# Designing a nanobody against Cmr5

The target is Cmr5, a bacterial CRISPR-associated protein, and the binder is a nanobody (VHH).

Target sequence: MKKRIENYIEKAIKLIEEDLSNKKIESLSSAFNGYISSFGAALIQSDLKIAVALFENKKSSKKADSTYLMNLILRLIDENAEEDMLLKYIINSDENEKALKNKIKDAAIAVKLAIRTFDLKDE

Starting nanobody: QVQLVESGGGLVQAGGSLRLSCAASGSVSRLYVMGWYRQAPGKQREVVATSRIYGRTNYADSVKGRFTISRDNDKNTVDLQMNNLKPEDTADYYCRAMTYDEDLEMVVYWGQGTQVTVSS

Modelled complex:
Amino acid sequence: MKKRIENYIEKAIKLIEEDLSNKKIESLSSAFNGYISSFGAALIQSDLKIAVALFENKKSSKKADSTYLMNLILRLIDENAEEDMLLKYIINSDENEKALKNKIKDAAIAVKLAIRTFDLKDE
Amino acid sequence: QVQLVESGGGLVQAGGSLRLSCAASGSVSRLYVMGWYRQAPGKQREVVATSRIYGRTNYADSVKGRFTISRDNDKNTVDLQMNNLKPEDTADYYCRAMTYDEDLEMVVYWGQGTQVTVSS
């Protein structure tokens, strides 16, 4: 397995644990799996900024789950980021966009795998 | 290849205690979840307790307050301290570890099992 993904899985588990403990999220939403899988698909099919904008777009009562997942990805790729929104971080970044997209793809994969570790029903 | 080796099972009187231990060996990748499962005669295998690599422990309702799972990530071990044992805790106890392979597919390893018998 790619070393970056392994490190991101471990870190995502730690962050989700902290966020549950701090009540940043109330529970591990059943919708998180769908959202993160849809985001991964969007990254393949669309430009990086477009994909992130779609998942940070406010909208309904479900916007908090999507926005949370984008914030989680941000914290994986740069623990020292001053931005709290992934799209803003991308806009402000001097990093090569292809390289940044690859990190975000790896982080999205890692978030998906980290969420699975919280499900006791896994076989 | 990961191998799980269990120890600590046996016969104990109701109200007694046992400590189960499980050690992972071999070409050990990161084991994101380790835990204990049990299977009583005629029943399906059920989760007893789990521990994520840097995080939350979870317990079956039937063992909460009596059993404690602990994990050592440096040694790749997971232990189950079982206190105030009851006859209904009688089962084969299995260590389980979960990781991901190179294709990002879930890989599960099981131990051989250790028998716990709780007599009245």
């Amino acid at each position: 397995m790619k070393k970056r993904i392994e490190n991101y899985i471990e870190k995502a588990i730690k962050l989700i644990e902290e966020d549950l403990s701090n009540k940043k999220i109330e529970s591990l939403s059943s919708a998180f799996n769908g959202y993160i899988s849809s985001f991964g698909a969007a990254l393949i099919q669309s430009d990086l900024k477009i994909a992130v904008a779609l998942f940070e777009n406010k909208k309904s009562s479900k916007k908090a789950d999507s926005t949370y997942l984008m914030n989680l990805i941000l914290r994986l790729i740069d623990e020292n980021a001053e931005e709290d929104m992934l799209l803003k971080y991308i806009i402000n970044s001097d990093e090569n966009e292809k390289a940044l997209k690859n990190k975000i793809k790896d982080a999205a994969i890692a978030v998906k795998l980290a969420i699975r570790t919280f499900d006791l029903k896994d076989e | 290849q990961v191998q799980l080796v269990e120890s600590g099972g046996g016969l104990v009187q109701a109200g007694g205690s046992l400590r189960l231990s499980c050690a992972a060996s071999g070409s050990v990748s990161r084991l994101y979840v380790m835990g204990w499962y049990r299977q009583a005669p005629g029943k399906q295998r059920e989760v007893v307790a789990t521990s994520r690599i840097y995080g939350r422990t979870n317990y079956a309702d039937s063992v909460k307050g009596r059993f404690t799972i602990s994990r050592d990530n440096d040694k790749n071990t997971v232990d189950l301290q079982m206190n105030n044992l009851k006859p209904e805790d009688t089962a084969d106890y299995y260590c389980r570890a979960m990781t991901y392979d190179e294709d990002l597919e879930m890989v599960v390893y099981w131990g051989q099992g250790t028998q716990v018998t709780v007599s009245s």

The site is largely helical. It combines the target's acidic E6, E10 and E17 with nonpolar I9, I13, L113 and F118, alongside R116 and T117. Loops contribute M1, L120 and D122. Numbering runs sequentially along each chain and follows no antibody scheme.

All structures and binding effects here are computed, not measured. Substitutions are always in the binder, and each variant is built on and compared with the baseline, the best design so far.

## 1. Positions 30 and 52

In CDR1, R30 forms a salt bridge with target E10 and touches E6 and N7, but lies near the like-charged K3. In CDR2, R52 pairs with target E17 and contacts I13, T117 and F118. If we introduce R to K at position 30 and R to L at position 52, does predicted binding go down?

No, it goes up, and this variant becomes the baseline. K30 keeps the E10 salt bridge without the close approach to K3, while L52 rests against T117 and F118. Less repulsion or a better nonpolar fit could be responsible, but the two cannot be separated.

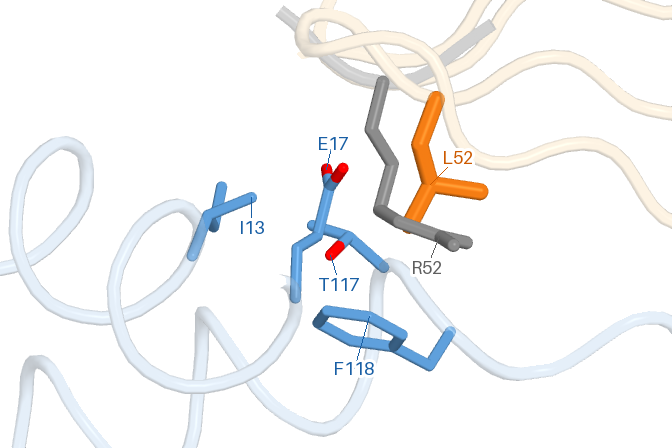
R to L at position 52 beside target I13, E17, T117 and F118, with the old side chain gray, the new one orange and target residues blue. Here and below, any dashes link polar atoms that lie close in one sampled model; the description keeps to bonds found in a majority of the models.

## 2. Position 56

R56, in CDR2, hydrogen-bonds to target E17 through its backbone and lies against E17, L20 and F118. Would R to L at position 56 make the binder better?

Probably not; it looks unchanged, and the baseline stays. Leucine loses L20 but keeps the backbone bond and the packing with E17 and F118, which suggests that a positive charge is dispensable here.

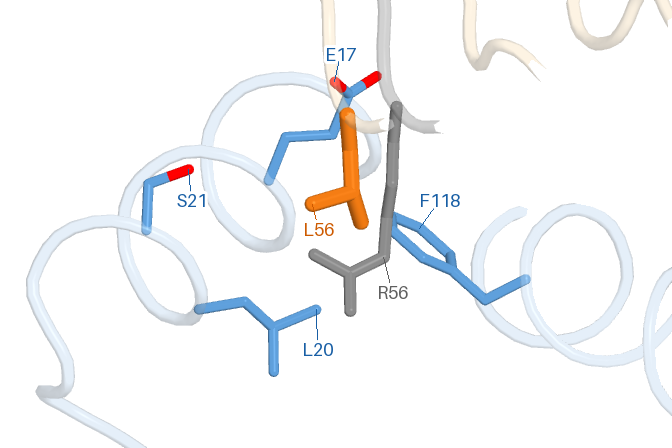
R to L at position 56, with target E17, L20, S21 and F118.

## 3. Position 58

N58, in CDR2, only grazes target L120. Is N to K at position 58 a good or a bad idea?

Neither, really: predicted binding holds steady, so N58 is kept. Lysine makes fuller contact with L120, but this peripheral packing seems to add little.

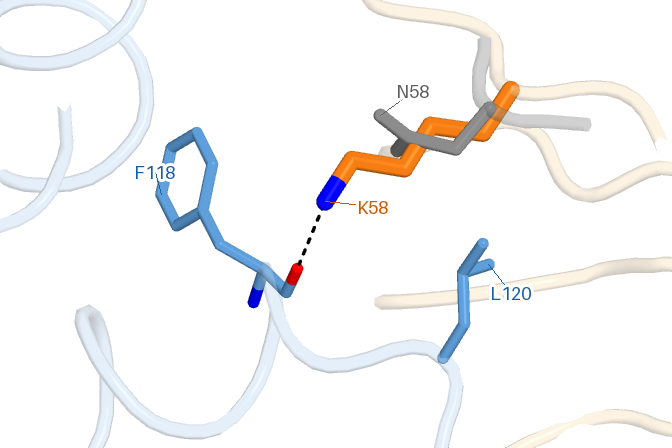
N to K at position 58, with target F118 and L120.

## 4. Positions 100, 101 and 104

In CDR3, Y100 lies against target L113 and hydrogen-bonds to its backbone, D101 brushes M1, and L104 contacts M1, I5 and L113. What is the verdict on Y to M at position 100, D to L at position 101 and L to H at position 104?

Strongly detrimental in the prediction, and the baseline stands. The variant cannot be placed reliably on the target, so its contacts are unknown. Removing the tyrosine's ring and hydroxyl is a plausible cause, though any of the substitutions could contribute.

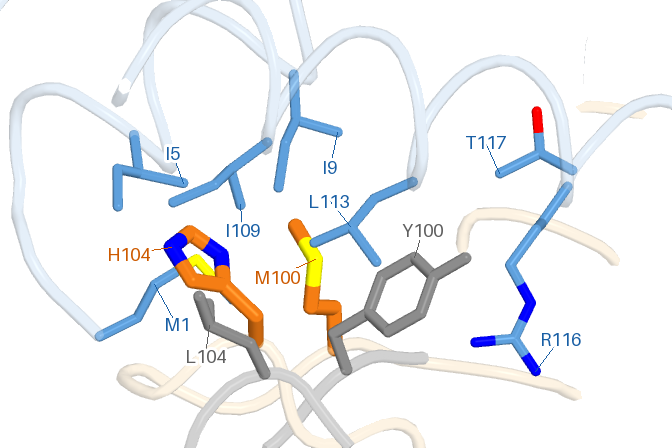
L to H at position 104 and Y to M at position 100, laid onto the baseline's pose near target M1, L113 and R116.

## 5. Positions 54, 58 and 100

Y54, in CDR2, leans on target E10, I13 and K14, N58 grazes L120, and Y100 holds L113. With Y to W at position 54, N to Y at position 58 and Y to D at position 100, is binding expected to fall?

Yes, steeply, and the variant is dropped. Again no trustworthy pose emerges. Tryptophan may crowd the helix, or aspartate may be a poor neighbour for nonpolar L113.

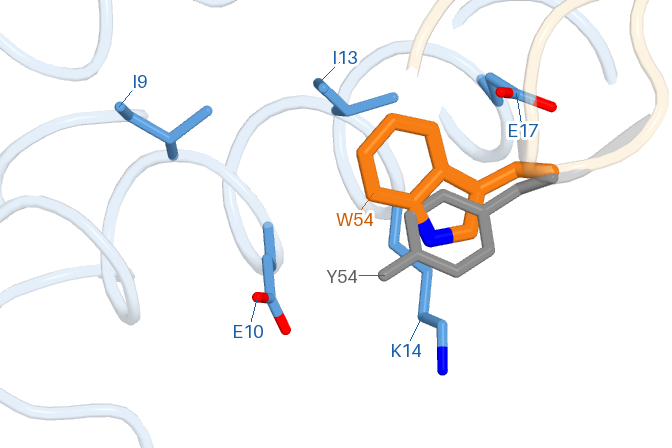
Y to W at position 54, laid onto the baseline's pose near target E10, I13 and K14.

## 6. Positions 52 and 58

L52 sits against target T117 and F118, while N58 skims L120. Would L to V at position 52 with N to G at position 58 improve the binder?

Probably not; it looks worse, so neither is kept. V52 reaches only T117, G58 has no lasting contact, and the binder's Y32 and Y54 lose I13. Valine may be too short to cover this hydrophobic patch, although glycine could also loosen the loop.

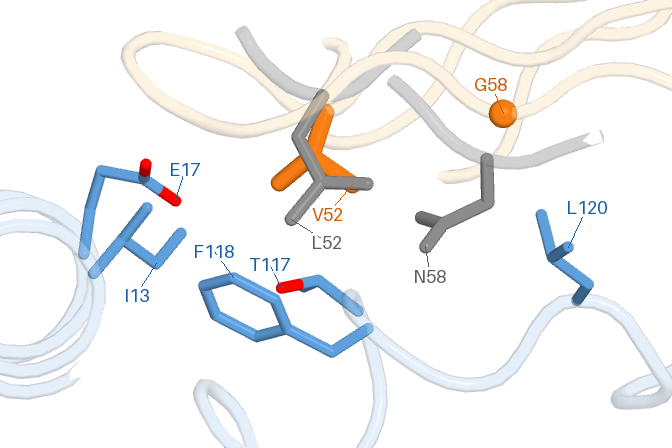
L to V at position 52 and N to G at position 58, with target T117, F118 and L120.

## 7. Positions 30 and 56

K30 pairs with target E10, and R56 contacts E17, L20 and F118. Is it a good idea to combine K to Y at position 30 with R to W at position 56?

It looks like a bad one: predicted binding drops, and the baseline remains. W56 reproduces the arginine's contacts, whereas Y30 hardly reaches E10. The lost salt bridge is therefore the likelier cause.

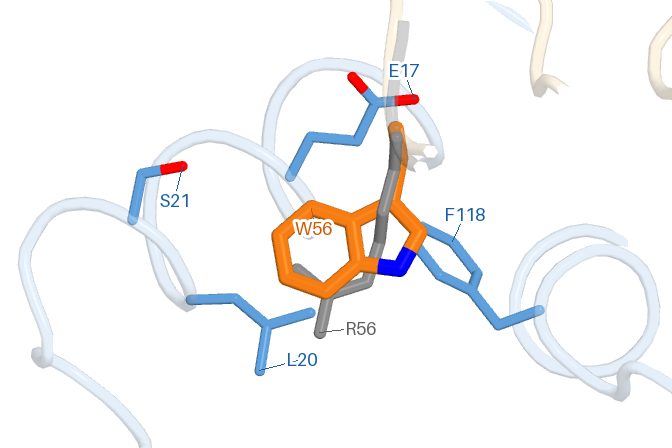
R to W at position 56, with target E17, L20, S21 and F118.

## 8. Positions 30 and 101

K30 forms its salt bridge with target E10, and D101 lightly touches M1. How do K to S at position 30 and D to L at position 101 fare?

They are predicted to be very detrimental and are discarded. S30 offers E10 only a hydrogen bond, and L101 still just brushes M1. Losing the charge pair again fits the decline, but D to L at position 101 also appears in variant 4 and may share the blame.

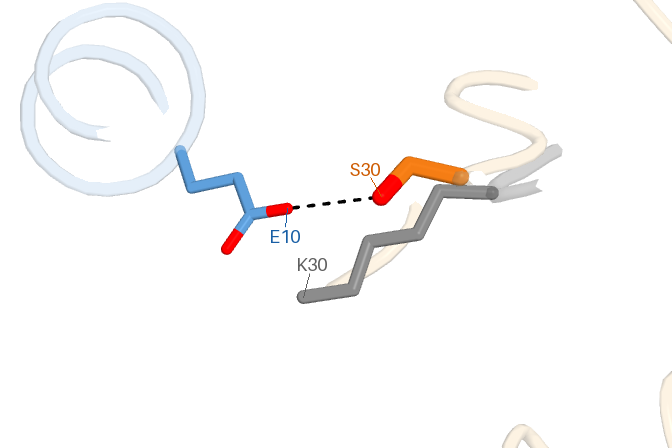
K to S at position 30, with target E10.

## 9. Positions 52 and 58

L52 covers target T117 and F118, with N58 at the edge of L120. If we introduce L to P at position 52 and N to T at position 58, does modelled binding weaken?

Yes, sharply, so the baseline holds. Neither new residue keeps a stable contact. The binder's R56 gains a salt bridge to target E17 but loses its packing, including that with F118. Proline may distort CDR2 as well as leaving the hydrophobic patch uncovered.

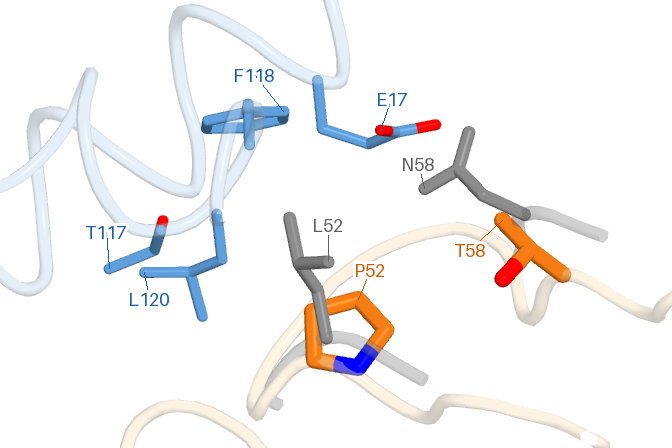
L to P at position 52 and N to T at position 58, with target E17, T117, F118 and L120.

## 10. Position 54

The ring of Y54 rests on target E10, I13 and K14. Would Y to G at position 54 make a better binder?

Probably, yes, and this becomes the baseline. The backbone of G54 hydrogen-bonds to target E17. In CDR1, K30 gains contact with E6, while Y32 bonds to the E6 backbone and meets E10. Removing the ring seems to let both loops settle against the helix.

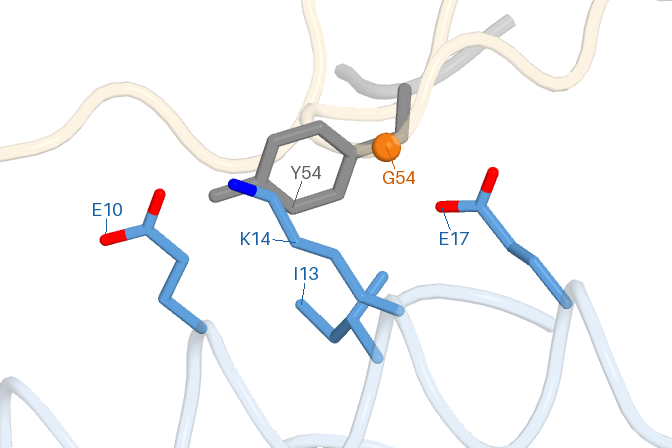
Y to G at position 54, with target E10, I13, K14 and E17.

## 11. Position 54

G54 touches target E17 through its backbone alone. Good idea or bad idea: G to R at position 54?

Bad idea; predicted affinity falls a long way, and glycine stays. R54 forms a salt bridge with target E10 and touches I13, but the E17 bond disappears and the binder's Y32 loses E6, E10 and I13. The new charge pair apparently cannot repay the closer fit it displaces.

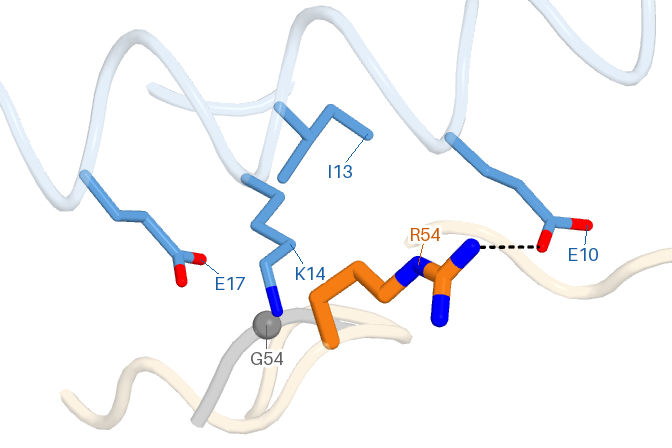
G to R at position 54, with target E10, I13, K14 and E17.

## 12. Position 32

Y32, in CDR1, bonds to the backbone of target E6 and lies across I9, E10 and I13. What is the verdict on Y to M at position 32?

Detrimental, by the prediction, so Y32 remains. Methionine keeps I9 and I13 but gives up E6 and E10, and the binder's K30 also loses E6. A flexible chain probably covers this helix face less well than a flat ring.

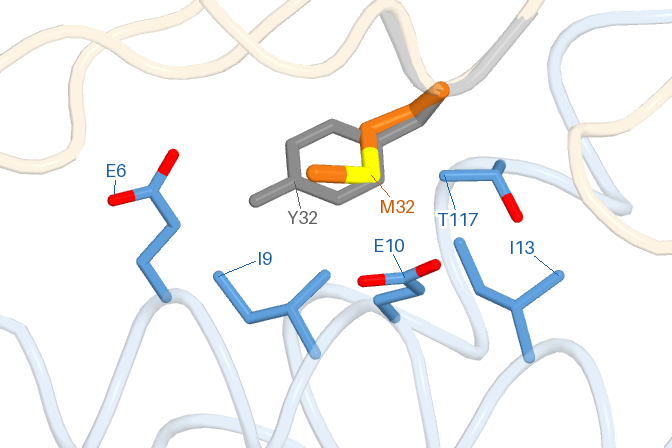
Y to M at position 32, with target E6, I9, E10 and I13.

## 13. Position 106

M106, in CDR3, rests against target R116. If we introduce M to W at position 106, does predicted binding go down?

Yes, by a wide margin, and the baseline is unchanged. W106 only skims R116 and L120, and the binder's Y32 loses its bond to target E6. The bulky ring may shift the whole nanobody, though these modest contact changes do not fully explain so large a drop.

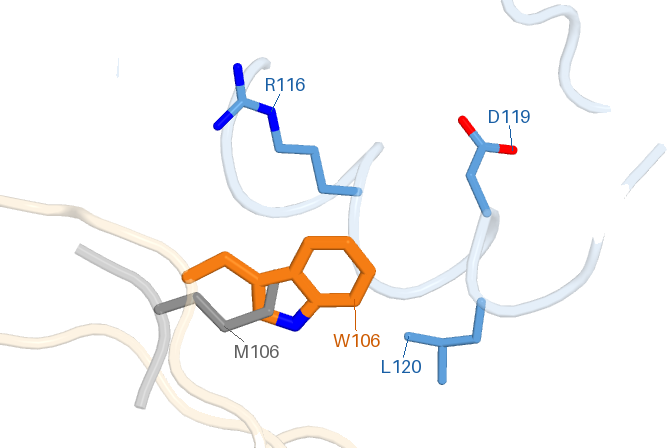
M to W at position 106, with target R116, D119 and L120.

## 14. Positions 54 and 100

G54 bonds to target E17, while Y100 bonds to the L113 backbone and contacts L113, R116 and T117. Would G to N at position 54 with Y to F at position 100 help?

Probably not; it looks far worse and is set aside. N54 touches I13 but loses E17, and CDR1 lets go of E6. F100 contacts M1, L113 and T117 but has no hydroxyl to bond with. Each substitution removes a hydrogen bond, so either could be responsible.

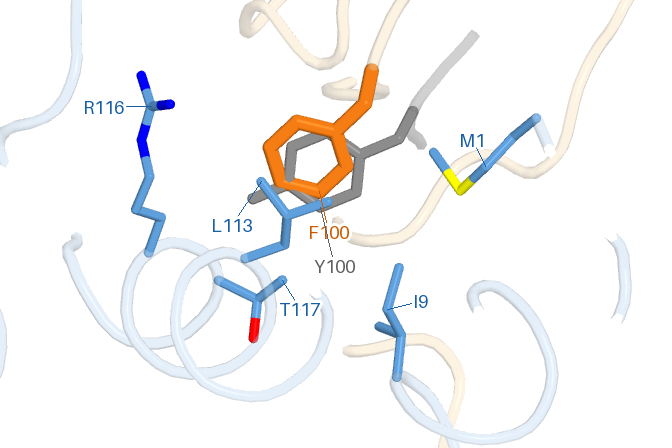
Y to F at position 100, with target M1, L113, R116 and T117.

## 15. Positions 32 and 106

Y32 contacts target E6, I9, E10 and I13, and M106 lies on R116. Are Y to F at position 32 and M to K at position 106 a good idea together?

They appear to be: predicted affinity rises, and both enter the baseline. F32 loses the E6 bond but keeps the ring's packing and adds M1. K106 reaches target D122, an acidic partner suited to its charge. The ring seems to matter more than the hydroxyl at position 32, although neither substitution can be credited alone.

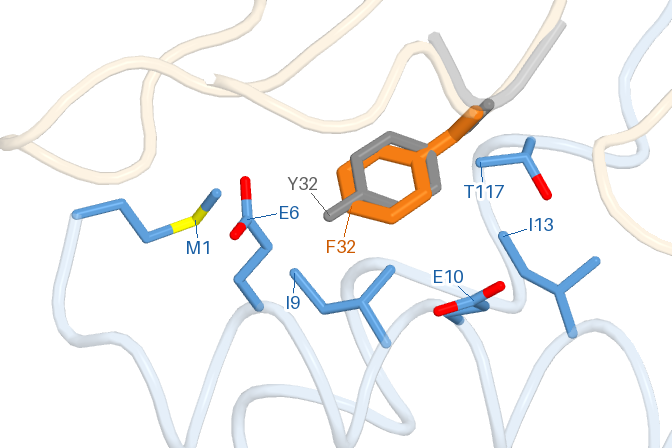
Y to F at position 32, with target M1, E6, I9, E10 and I13.

## 16. Positions 56, 104 and 108

R56 contacts target E17 and F118, L104 contacts M1, I5 and L113, and V108 in CDR3 has no persistent partner. What is the verdict on R to M at position 56, L to G at position 104 and V to I at position 108?

Beneficial in the prediction, and all three are carried forward. M56 preserves the arginine's contacts, and I108 stays clear of the target. G104 trades packing for a backbone hydrogen bond to target R116, while the binder's Y100 gains hydrogen bonds to T117. Glycine may let CDR3 seat itself better, but its share of the gain is not isolated.

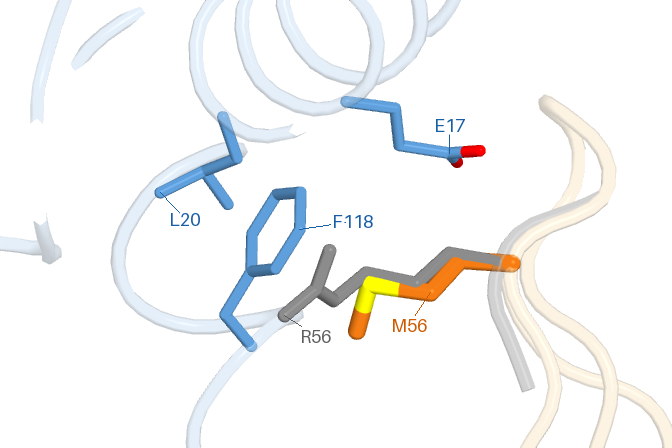
R to M at position 56, with target E17, L20 and F118.

## 17. Position 54

G54 still makes its backbone bond to target E17. With G to F at position 54, is binding predicted to decline?

Yes, heavily, so glycine is retained. F54 leans on target E10 and K14, but both it and the neighbouring G55 lack the E17 bond, and the binder's L52 loses I13. As with arginine, the side chain seems to prop the loop away from the helix.

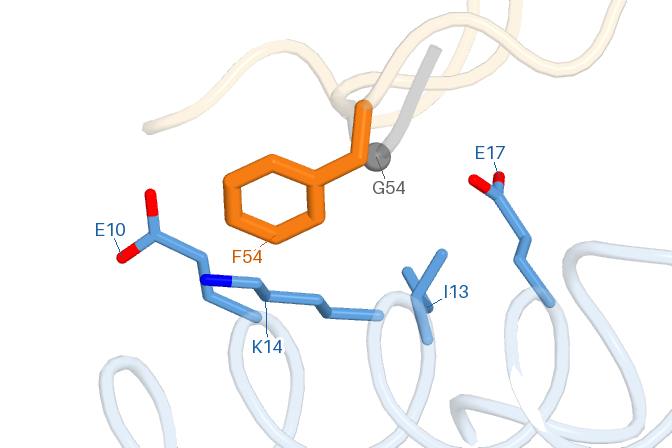
G to F at position 54, with target E10, I13, K14 and E17.

## 18. Positions 100 and 102

Y100 lies against target L113 and hydrogen-bonds to L113 and T117, while E102 in CDR3 touches M1. Would Y to Q at position 100 with E to M at position 102 make the binder better?

Probably not; it looks much worse, and the baseline stays. Q100 keeps the L113 backbone bond but loses the packing and the T117 bonds. M102 finds no lasting partner, and the binder's K30 loses target E6 and N7. A hydrogen-bond donor without the ring may be insufficient, though the change at position 102 could matter too.

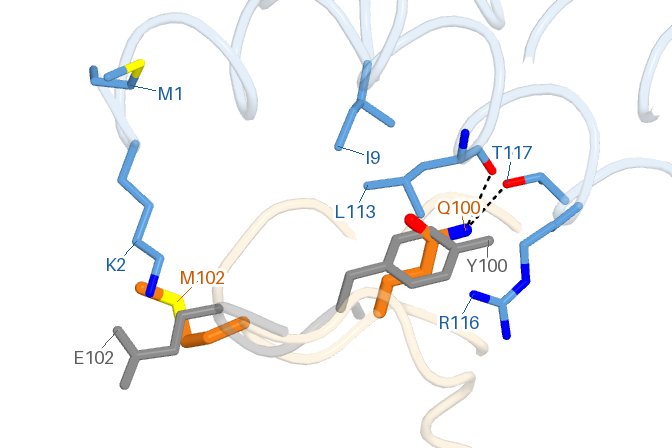
Y to Q at position 100 and E to M at position 102, with target M1, L113, R116 and T117.

## The resulting design

The best design overall is variant 16, which also carries the substitutions from variants 1, 10 and 15. It is predicted to bind far better than the starting nanobody, and its interface is modelled with confidence.

Final nanobody: QVQLVESGGGLVQAGGSLRLSCAASGSVSKLFVMGWYRQAPGKQREVVATSLIGGMTNYADSVKGRFTISRDNDKNTVDLQMNNLKPEDTADYYCRAMTYDEDGEKVIYWGQGTQVTVSS

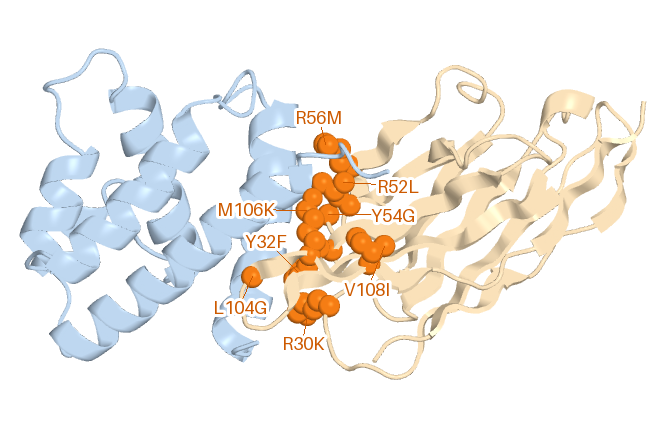
The whole final complex, with the target pale blue, the binder pale orange and side chains that differ from the start as orange spheres.

## What Cmr5 wants from a binder

In CDR1, the predictions favor a positive side chain at position 30 to pair with target E10, and an aromatic ring at position 32 to cover I9 and I13.

In CDR2, they favor leucine at position 52, against target I13 and F118, and glycine at position 54, the clearest single-substitution gain. The backbone of binder positions 54 to 56 can then hydrogen-bond to target E17. Position 56 accepts arginine, leucine or methionine, and extra packing at position 58 brings no evident benefit.

In CDR3, they favor tyrosine at position 100, with its ring against target L113 and hydrogen bonds to L113 and T117. Every variant replacing it fares far worse in the predictions, though always alongside other substitutions. Glycine at position 104, bonded to target R116, and lysine at position 106, in a salt bridge with D122, also belong to improved combinations.

The predictions argue against bulk at position 54, tryptophan at position 106 and methionine at position 32. With less certainty, they disfavor neutral residues at position 30 and valine or proline at position 52. Above all, they favor a close fit of the loops over an added contact that costs the neighbouring residues theirs.